Editing a minibinder against a bacterial acetyltransferase

A tryptophan on a surface loop marks the binding site on this target, a bacterial protein of the GNAT acetyltransferase family. Nearby lie a helix bearing a methionine and a second loop bearing an asparagine. The binder is a 64-residue miniprotein with three helices. All structures and binding effects described here are computed, and none has been measured.

Target sequence: MLGEATRKMGCLVRPAMEHLDVYCAALSMGWSPDNLRPDAAQEELAEITKCPRTFLSRLEDLQGQGPPVILPDGSSVPRLPSLKRWIWANGFCGSIALRWQSDTDDLPPTCLGHVGYAVVPWRRREGLANAALKEMLPIAREVGLQRVDLAVDPDNTASIGVIKAAGGRYVKTFITPEQIGGHTDALYRIDL

Starting binder: MTREQREAKARARRLSAELVQAGREGNDEARVRELELELARLKKRMVELWGAQEAQRILWKFFD

Structure prediction before any mutation:
């Protein structure tokens, strides 16, 4: 039985109307919800301005029924089942997303990993990414995953540390598809 | 740099430092929210003074 005091046990919240003003402030200051695309911030601001409830309703898409995802090269791919949570600890701290395919741990080539996160610059080095990733793992189990893959820049030692602290192991280094920039990434895996 | 530009930059520097400190303290969510909103409004003013690209560059230096 849970009361109001226990609603703050973890750092993840389901995005809601009450969160939008500070979320929009972060976007306006230039934080991007998409690590690959700085322009995503302005696109989301426009979506929120048009209809905030429609924007929020798209952040949990368990059947993958949302509009196609636009890749950095401008091409589009079908949207996967996905959900997003906001990291909330004395204000908005960042975003974490989970995406998957039904009945498999595999992902299409244009989706680099099951989990991605981004913490706002003014809340770095507080352990928030670690807490958020650990809190997402039970959710990943609930949607049917037996593992979680994360792609990360091999020079991003902070994120690699977060992944390892959550039980992640190095799998491989690879070149991302041209549609997402052809960059070198490292794949890490957490067994659930 | 004009007087308005100097004043906006100085204010952004102060607000950025206050936001970092308030987030670290972890006990005043209303203060963090107020500082974030004020800084976002100030960035809109900075865009008027410098344009979007330069305003962004100036603001992000305060978080490096």
């Amino acid at each position: 039985m849970l009361g109001e005091a226990t609603r703050k046990m973890g750092c993840l919240v389901r995005p809601a109307m009450e969160h939008l003003d500070v979320y929009c402030a972060a976007l306006s200051m230039g934080w991007s919800p998409d690590n690959l695309r700085p322009d995503a911030a302005q696109e989301e601001l426009a979506e929120i301005t048009k209809c905030p409830r429609t924007f929020l309703s798209r952040l949990e898409d368990l059947q993958g029924q949302g509009p196609p995802v636009i890749l950095p090269d401008g091409s589009s791919v079908p949207r996967l089942p996905s959900l997003k949570r906001w990291i909330w600890a004395n204000g908005f701290c960042g975003s974490i997303a989970l995406r998957w395919q039904s009945d498999t741990d595999d992902l299409p080539p244009t989706c680099l990993g099951h989990v991605g996160y981004a913490v706002v610059p003014w809340r770095r080095r507080e352990g928030l990414a670690n807490a958020a990733l650990k809190e997402m793992l039970p959710i990943a189990r609930e949607v049917g995953l037996q593992r979680v893959d994360l792609a990360v820049d091999p020079d991003n030692t902070a994120s690699i540390g977060v992944i390892k602290a959550a039980g992640g192991r190095y799998v491989k280094t690879f070149i991302t598809p041209e549609q997402i920039g052809g960059h070198t990434d490292a794949l890490y895996r957490i067994d659930l | 740099m004009t007087r308005e530009q100097r004043e906006a930059k100085a204010r952004a520097r102060r607000l950025s430092a206050e936001l970092v400190q308030a987030g670290r303290e972890g006990n005043d969510e209303a203060r963090v929210r107020e500082l974030e909103l004020e800084l976002a409004r100030l960035k809109k003013r900075m865009v008027e003074l410098w344009g979007a690209q330069e305003a962004q560059r100036i603001l992000w230096k305060f978080f490096d």

The tryptophan is target Trp122, the methionine Met29 and the asparagine Asn90. Each mutant is made from, and compared with, the parent sequence, meaning the best design so far.

We begin with Gln56Asn, on binder helix 3, where the glutamine only grazes target Met29 and Gly30. The edit is predicted to be neutral and is not kept. Asparagine grazes the same residues, suggesting that either amide fits, although binder Glu36 and Trp60 lose some packing.

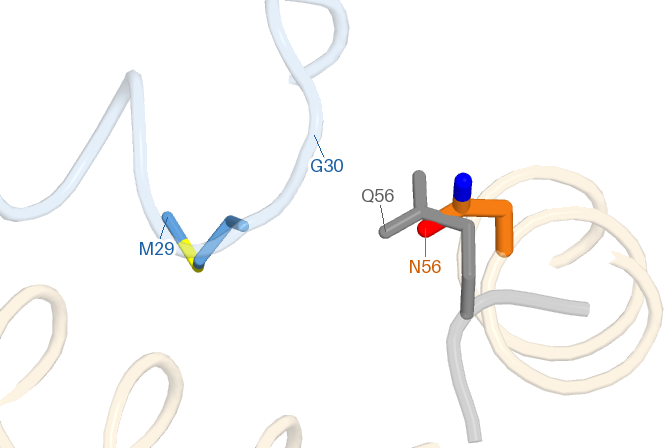
Gln56Asn is shown beside target Met29 and Gly30, with the old side chain gray, the new one orange and target residues blue. Only one of the repeated predictions is pictured each time, with dashes for its possible hydrogen bonds; some don't hold up in repeat predictions, and the text doesn't count them.

Leu37Arg replaces a helix 2 leucine that rests against target Asp21. Computed binding goes down sharply. No reliable pose emerges, even though arginine could in principle pair with aspartate. A compact nonpolar side chain may simply fit this space better.

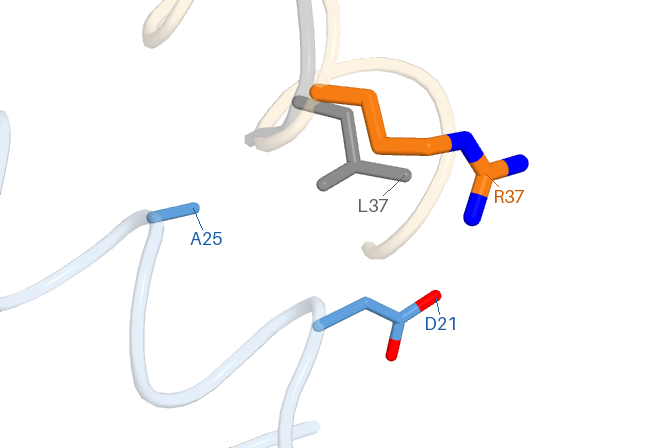
Leu37Arg is laid onto the parent's pose near target Asp21 and Ala25.

In Glu29Leu/Lys43Arg/Arg45Lys/Gln56Asn, three helix 2 edits join the one on helix 3. Binder Glu29 hydrogen-bonds to target Trp88 and lies against Asn90 and Gly91. Binder Lys43 hydrogen-bonds to the backbone of target Ser28 and touches Met29, while Arg45 has no lasting contact. The mutant is a much poorer predicted binder, with no dependable placement. Losing the Trp88 bond may contribute, but the edits cannot be separated.

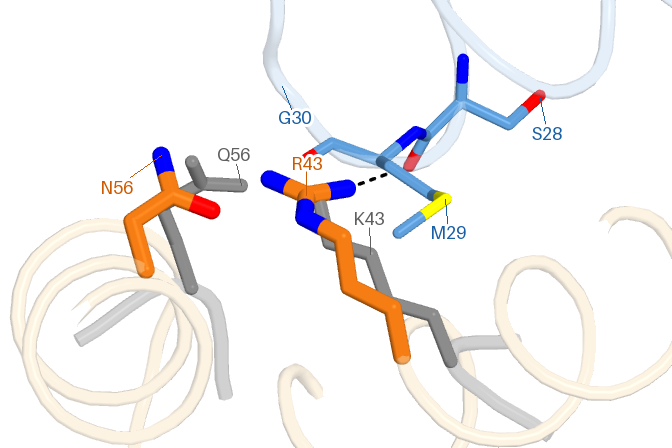
Lys43Arg and Gln56Asn appear with target Ser28, Met29 and Gly30.

Trp60Asn removes a helix 3 indole that hydrogen-bonds to the backbone of target Met29 and nestles among Met29, Gly30, Trp31, Pro121 and Trp122. Predicted affinity decreases greatly, and the pose becomes uncertain. Asparagine can donate a hydrogen bond, but it probably cannot cover this broad, largely nonpolar surface.

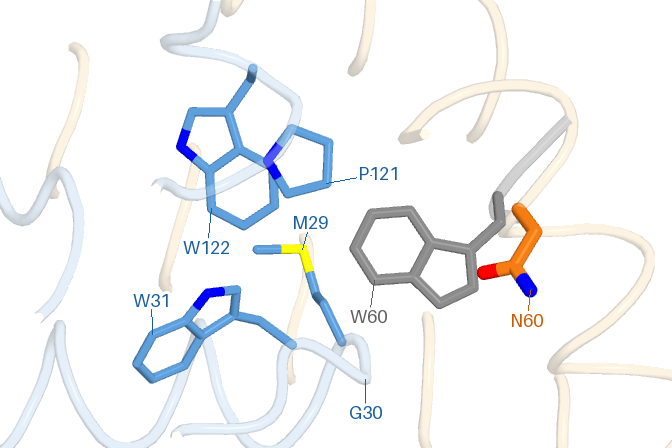
Trp60Asn is laid onto the parent's pose among target Met29, Gly30, Trp31, Pro121 and Trp122.

Val32Asn puts an amide on helix 2 where valine meets target Asn90. The modelled interaction gets much weaker, leaving no trustworthy contacts. A polar neighbor need not call for a polar partner, and valine may provide a close fit without the cost of stripping water from an amide.

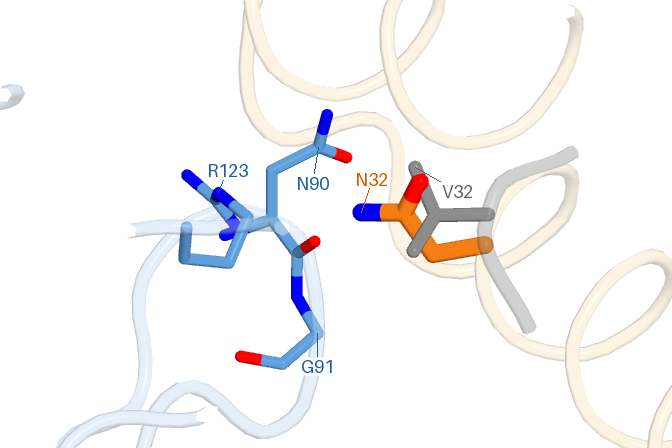
Val32Asn is overlaid on the parent's pose near target Asn90, Gly91 and Arg123.

Gly23Tyr/Arg33Trp/Lys43Tyr/Gln56Val spans all three helices. Besides altering positions 43 and 56, it replaces Gly23, whose backbone hydrogen-bonds to target Arg123, and Arg33, which forms a salt bridge with target Asp21 and touches Val22. The combination is predicted to be strongly deleterious. No clear pose results, and either the lost charge or the added bulk could be responsible.

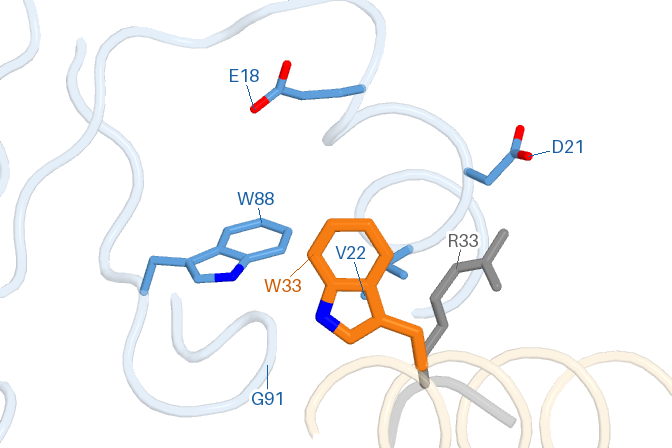
Arg33Trp is shown with target Glu18, Asp21, Val22, Trp88 and Gly91.

Glu29Arg/Ala40Glu/Lys43Val/Leu59Tyr changes the hydrogen-bonding residues at 29 and 43, together with helix 2 Ala40, which sits against target Ala25, and helix 3 Leu59, against target Met29. Computed binding falls steeply, and the binder cannot be placed with confidence. Charge reversal beside Trp88 and crowding along the target helix are both plausible causes.

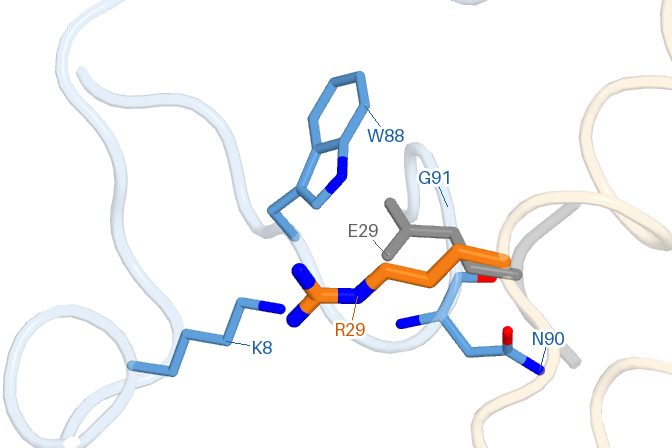
Glu29Arg is laid onto the parent's pose near target Lys8, Trp88, Asn90 and Gly91.

Leu19Lys exchanges a helix 1 leucine that leans on target Trp122. This is a far poorer predicted binder, with no settled pose. The indole probably prefers leucine's branched hydrocarbon to a flexible chain ending in a charge.

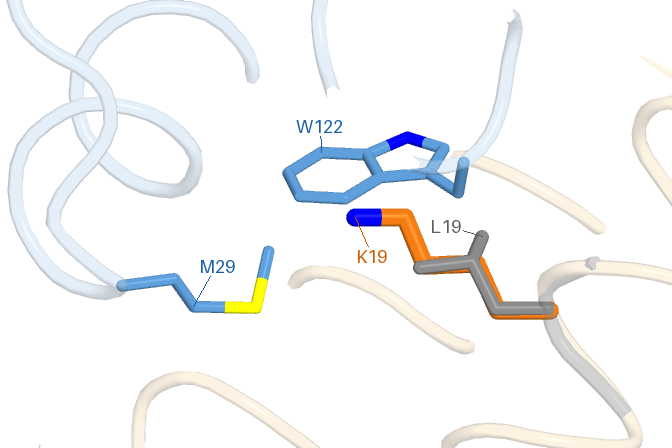
Leu19Lys is overlaid on the parent's pose beside target Met29 and Trp122.

Gln56Arg returns to the glutamine that skims target Met29 and Gly30. Predicted affinity decreases markedly, and the arrangement of the complex is unresolved. Since asparagine is tolerated, arginine's length or charge may be the difficulty. Light contact does not guarantee freedom to substitute.

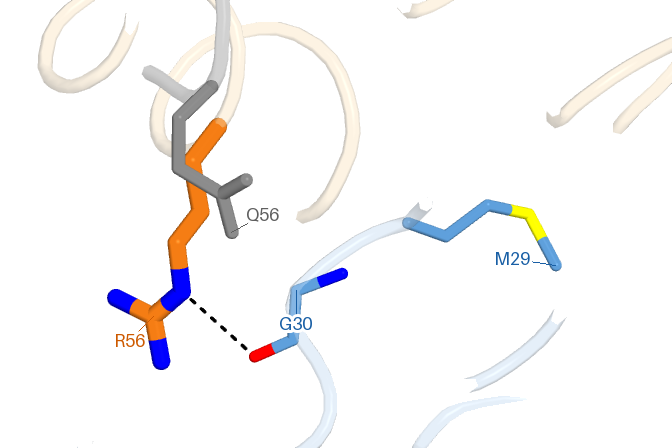
Gln56Arg appears beside target Met29 and Gly30.

Glu29Pro/Val32Ile/Ala40Asn/Trp60Asn alters residues that touch target Trp88, Asn90, Ala25 and the Trp122 patch, respectively. The modelled interaction gets weaker, and the binder adopts a different pose. Pro29 brushes target Met29, Ile32 meets target Met29 and Trp122, Asn40 hydrogen-bonds to the backbone of target Gly30 and touches Pro38, and Asn60 hydrogen-bonds to target Asn35. These contacts apparently do not make up for the original ones.

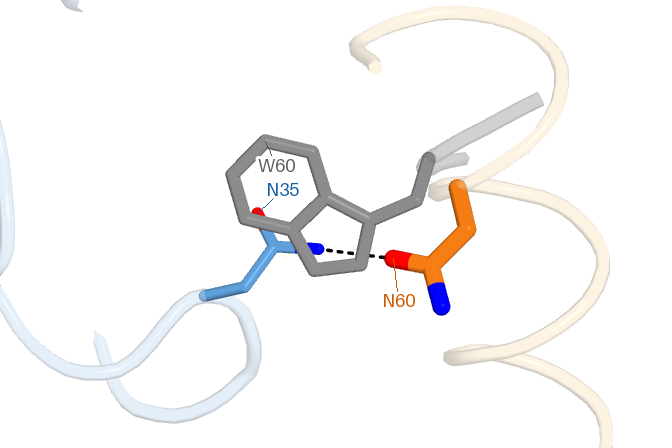
Trp60Asn is shown near target Asn35, with the old binder laid onto the new pose.

Gly23Glu/Arg24Asn/Asn27Ile/Glu36Arg runs from helix 1 through the loop into helix 2. Gly23 bonds to target Arg123, while Arg24 and Asn27 lightly touch target Glu126 and Asn90, respectively. Glu36 lies against target Met29 and Trp122 and hydrogen-bonds to the latter. Computed binding goes far down, with no reliable pose. The charge reversal at 36 is one possible cause among several.

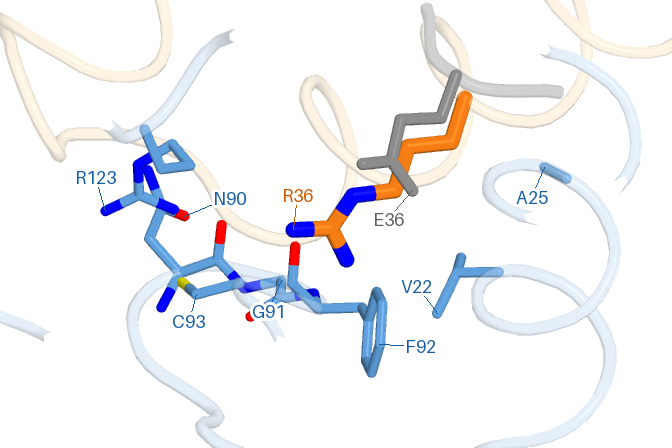
Glu36Arg is laid onto the parent's pose near target Val22, Ala25, Asn90, Phe92 and Arg123.

Asp28Glu/Glu36Asp/Leu39Tyr/Lys43Glu changes a loop aspartate that just reaches target Asn90, and three helix 2 residues that contact target Met29. The mutant is predicted to bind much more weakly. Its contacts are uncertain, but disturbing several neighbors of the methionine at once may spoil the fit.

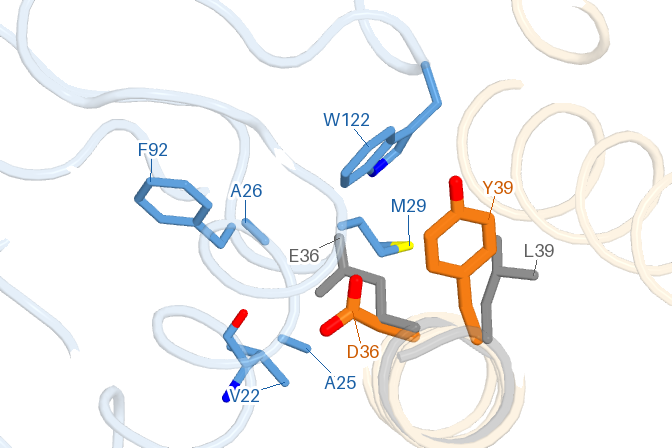
Glu36Asp and Leu39Tyr are overlaid on the parent's pose near target Val22, Ala25, Met29, Phe92 and Trp122.

Glu29Ser shortens the side chain that hydrogen-bonds to target Trp88. The edit is predicted to be deleterious, though less severely than most so far. The pose is uncertain, but serine is probably too short to reach Trp88 while covering Asn90 and Gly91.

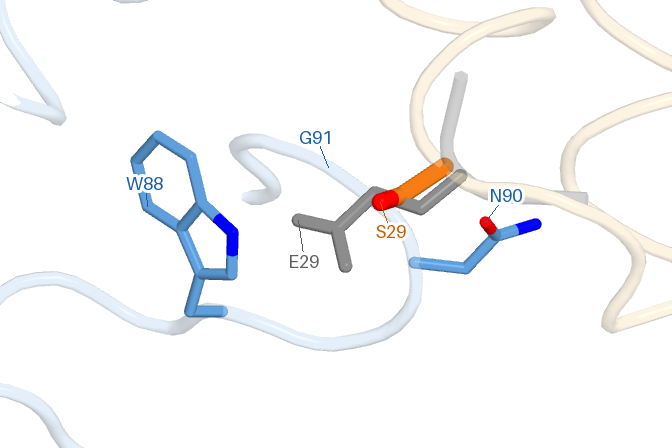
Glu29Ser is shown with target Trp88, Asn90 and Gly91.

Arg33Ala trims the helix 2 arginine that pairs with target Asp21 and lies against Val22. Predicted affinity decreases sharply, and no convincing pose remains. The salt bridge probably matters, although alanine removes the packing as well as the charge.

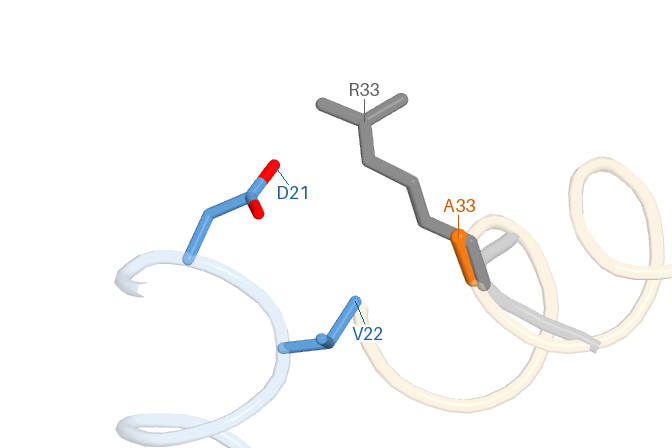
Arg33Ala is laid onto the parent's pose beside target Asp21 and Val22.

Glu36Asp, now on its own, takes one methylene from the residue touching target Met29 and Trp122. The modelled interaction gets far weaker, without a dependable pose. Because the charge is unchanged, shorter reach or aspartate's lower helix propensity is the likelier explanation. The starting binder is still the parent sequence.

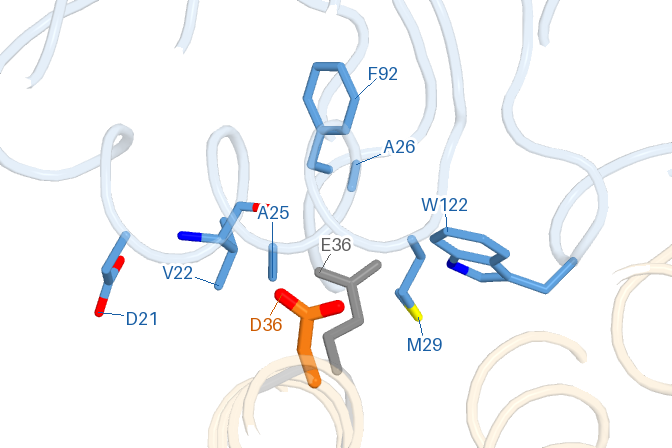
Glu36Asp is overlaid on the parent's pose near target Val22, Ala25, Met29, Phe92 and Trp122.

Asn27Tyr/Asp28His/Glu36Phe/Lys43Phe replaces the loop residues that graze target Asn90 and the charged residues that hydrogen-bond to target Trp122 and Ser28. Computed binding goes up greatly, and this mutant becomes the parent sequence. The backbone of Tyr27 hydrogen-bonds to target Asn90, while His28 makes no steady contact. Phe36 fits among target Val22, Ala25, Ala26, Met29 and Trp122, and Phe43 covers target Ser28 and Met29.

Elsewhere, binder Glu29 gains packing against target Trp88, and Ala40 against target Met29, while binder Ala22, Gly23 and Glu29 lose backbone hydrogen bonds. Better burial of nonpolar surface could explain the gain, but this mutant cannot assign it to any one edit.

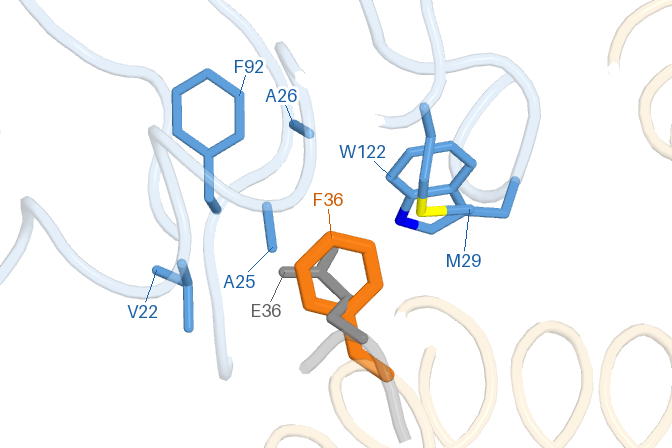
Glu36Phe appears among target Val22, Ala25, Ala26, Met29, Phe92 and Trp122.

Arg24Ala/Ala40Arg/Phe43Leu/Gln56Pro is made on this new background. Here Arg24 hydrogen-bonds to the backbone of target Arg124 and touches Glu126, Ala40 meets target Ala25 and Met29, Phe43 covers target Ser28 and Met29, and Gln56 rests on target Gly30. The result is a much poorer predicted binder with no assured placement, and it is set aside. Arginine may crowd the space that alanine fills, and proline may disrupt helix 3.

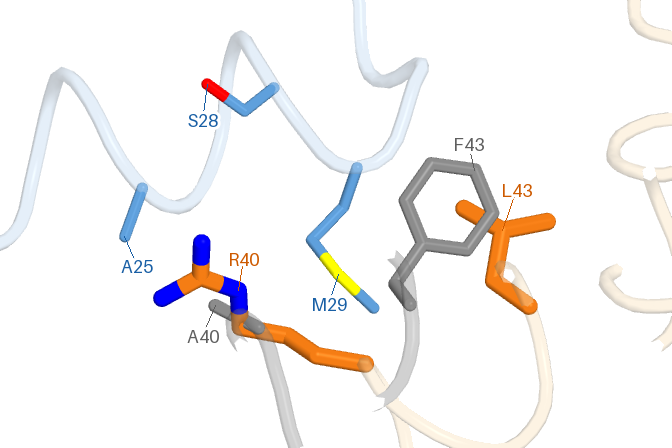
Ala40Arg and Phe43Leu are shown with target Ala25, Ser28 and Met29.

Phe36Glu restores glutamate in place of the ring lying between the target helix and Trp122. Predicted affinity increases greatly, and the edit is kept. Glu36 now touches target Val22 and hydrogen-bonds to the backbone of Phe92, a different partner from its original one. Binder Leu37 regains contact with target Asp21, and Trp60 its bond to the Met29 backbone, while Glu29 loses contact with target Gly91.

Glutamate may succeed by reaching a backbone donor that phenylalanine cannot satisfy and aspartate may be too short to meet. The reversion also shows that the earlier gain does not depend on Phe36, however extensive its packing looks.

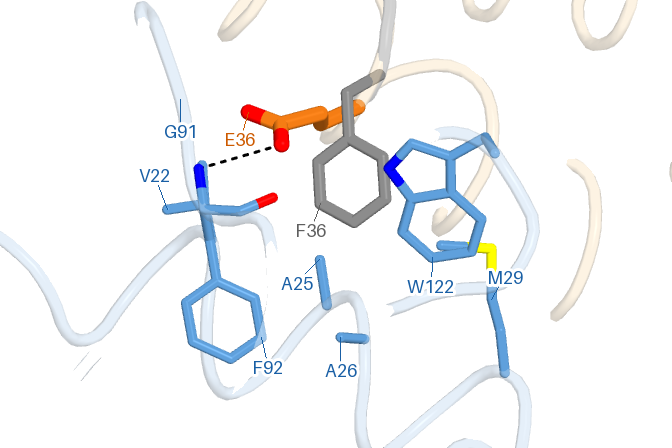
Phe36Glu is shown among target Val22, Ala25, Ala26, Met29, Gly91, Phe92 and Trp122.

This mutant is the best design overall. It differs from the start by Asn27Tyr/Asp28His/Lys43Phe and is a far better predicted binder, with a confidently modelled interface. How the three edits share the gain is unknown.

Final binder: MTREQREAKARARRLSAELVQAGREGYHEARVRELELELARLFKRMVELWGAQEAQRILWKFFD

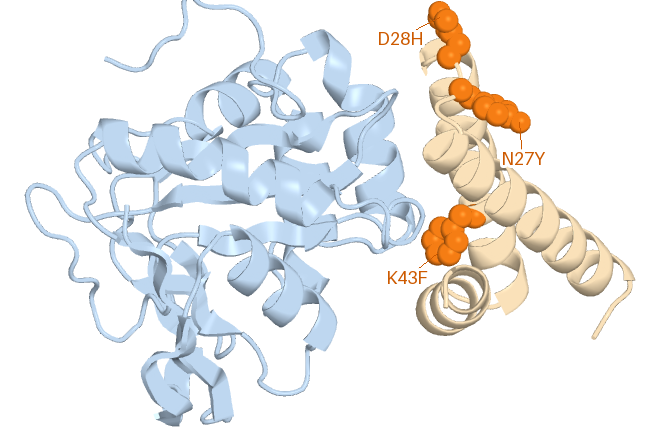
The final complex is shown with the target pale blue, the binder pale orange and the side chains that differ from the start as orange spheres.

The predictions favor a binder that surrounds target Met29 and Trp122 with nonpolar side chains. Binder Leu19, Val20 and Phe63 meet the tryptophan, while Leu39, Ala40, Phe43 and Leu59 meet the methionine. Binder Trp60 covers target Gly30, Trp31 and Pro121 and bonds to the Met29 backbone. Single edits support leucine at 19 and tryptophan at 60, as well as aliphatic residues at 32 and 37, against target Asn90 and Asp21. Phe43 is supported only together with Tyr27 and His28, in a design whose loop backbone bonds to target Asn90.

The favored polar contacts use long side chains: Arg33 to target Asp21, Glu29 to target Trp88, and Glu36 to the backbone of target Phe92. The predictions argue against shortening these three, against phenylalanine at 36, against asparagine at 32 or 60, and against lysine at 19 or arginine at 37 or 56. Keeping position 40 small also appears prudent, although that evidence comes only from mutants with several edits.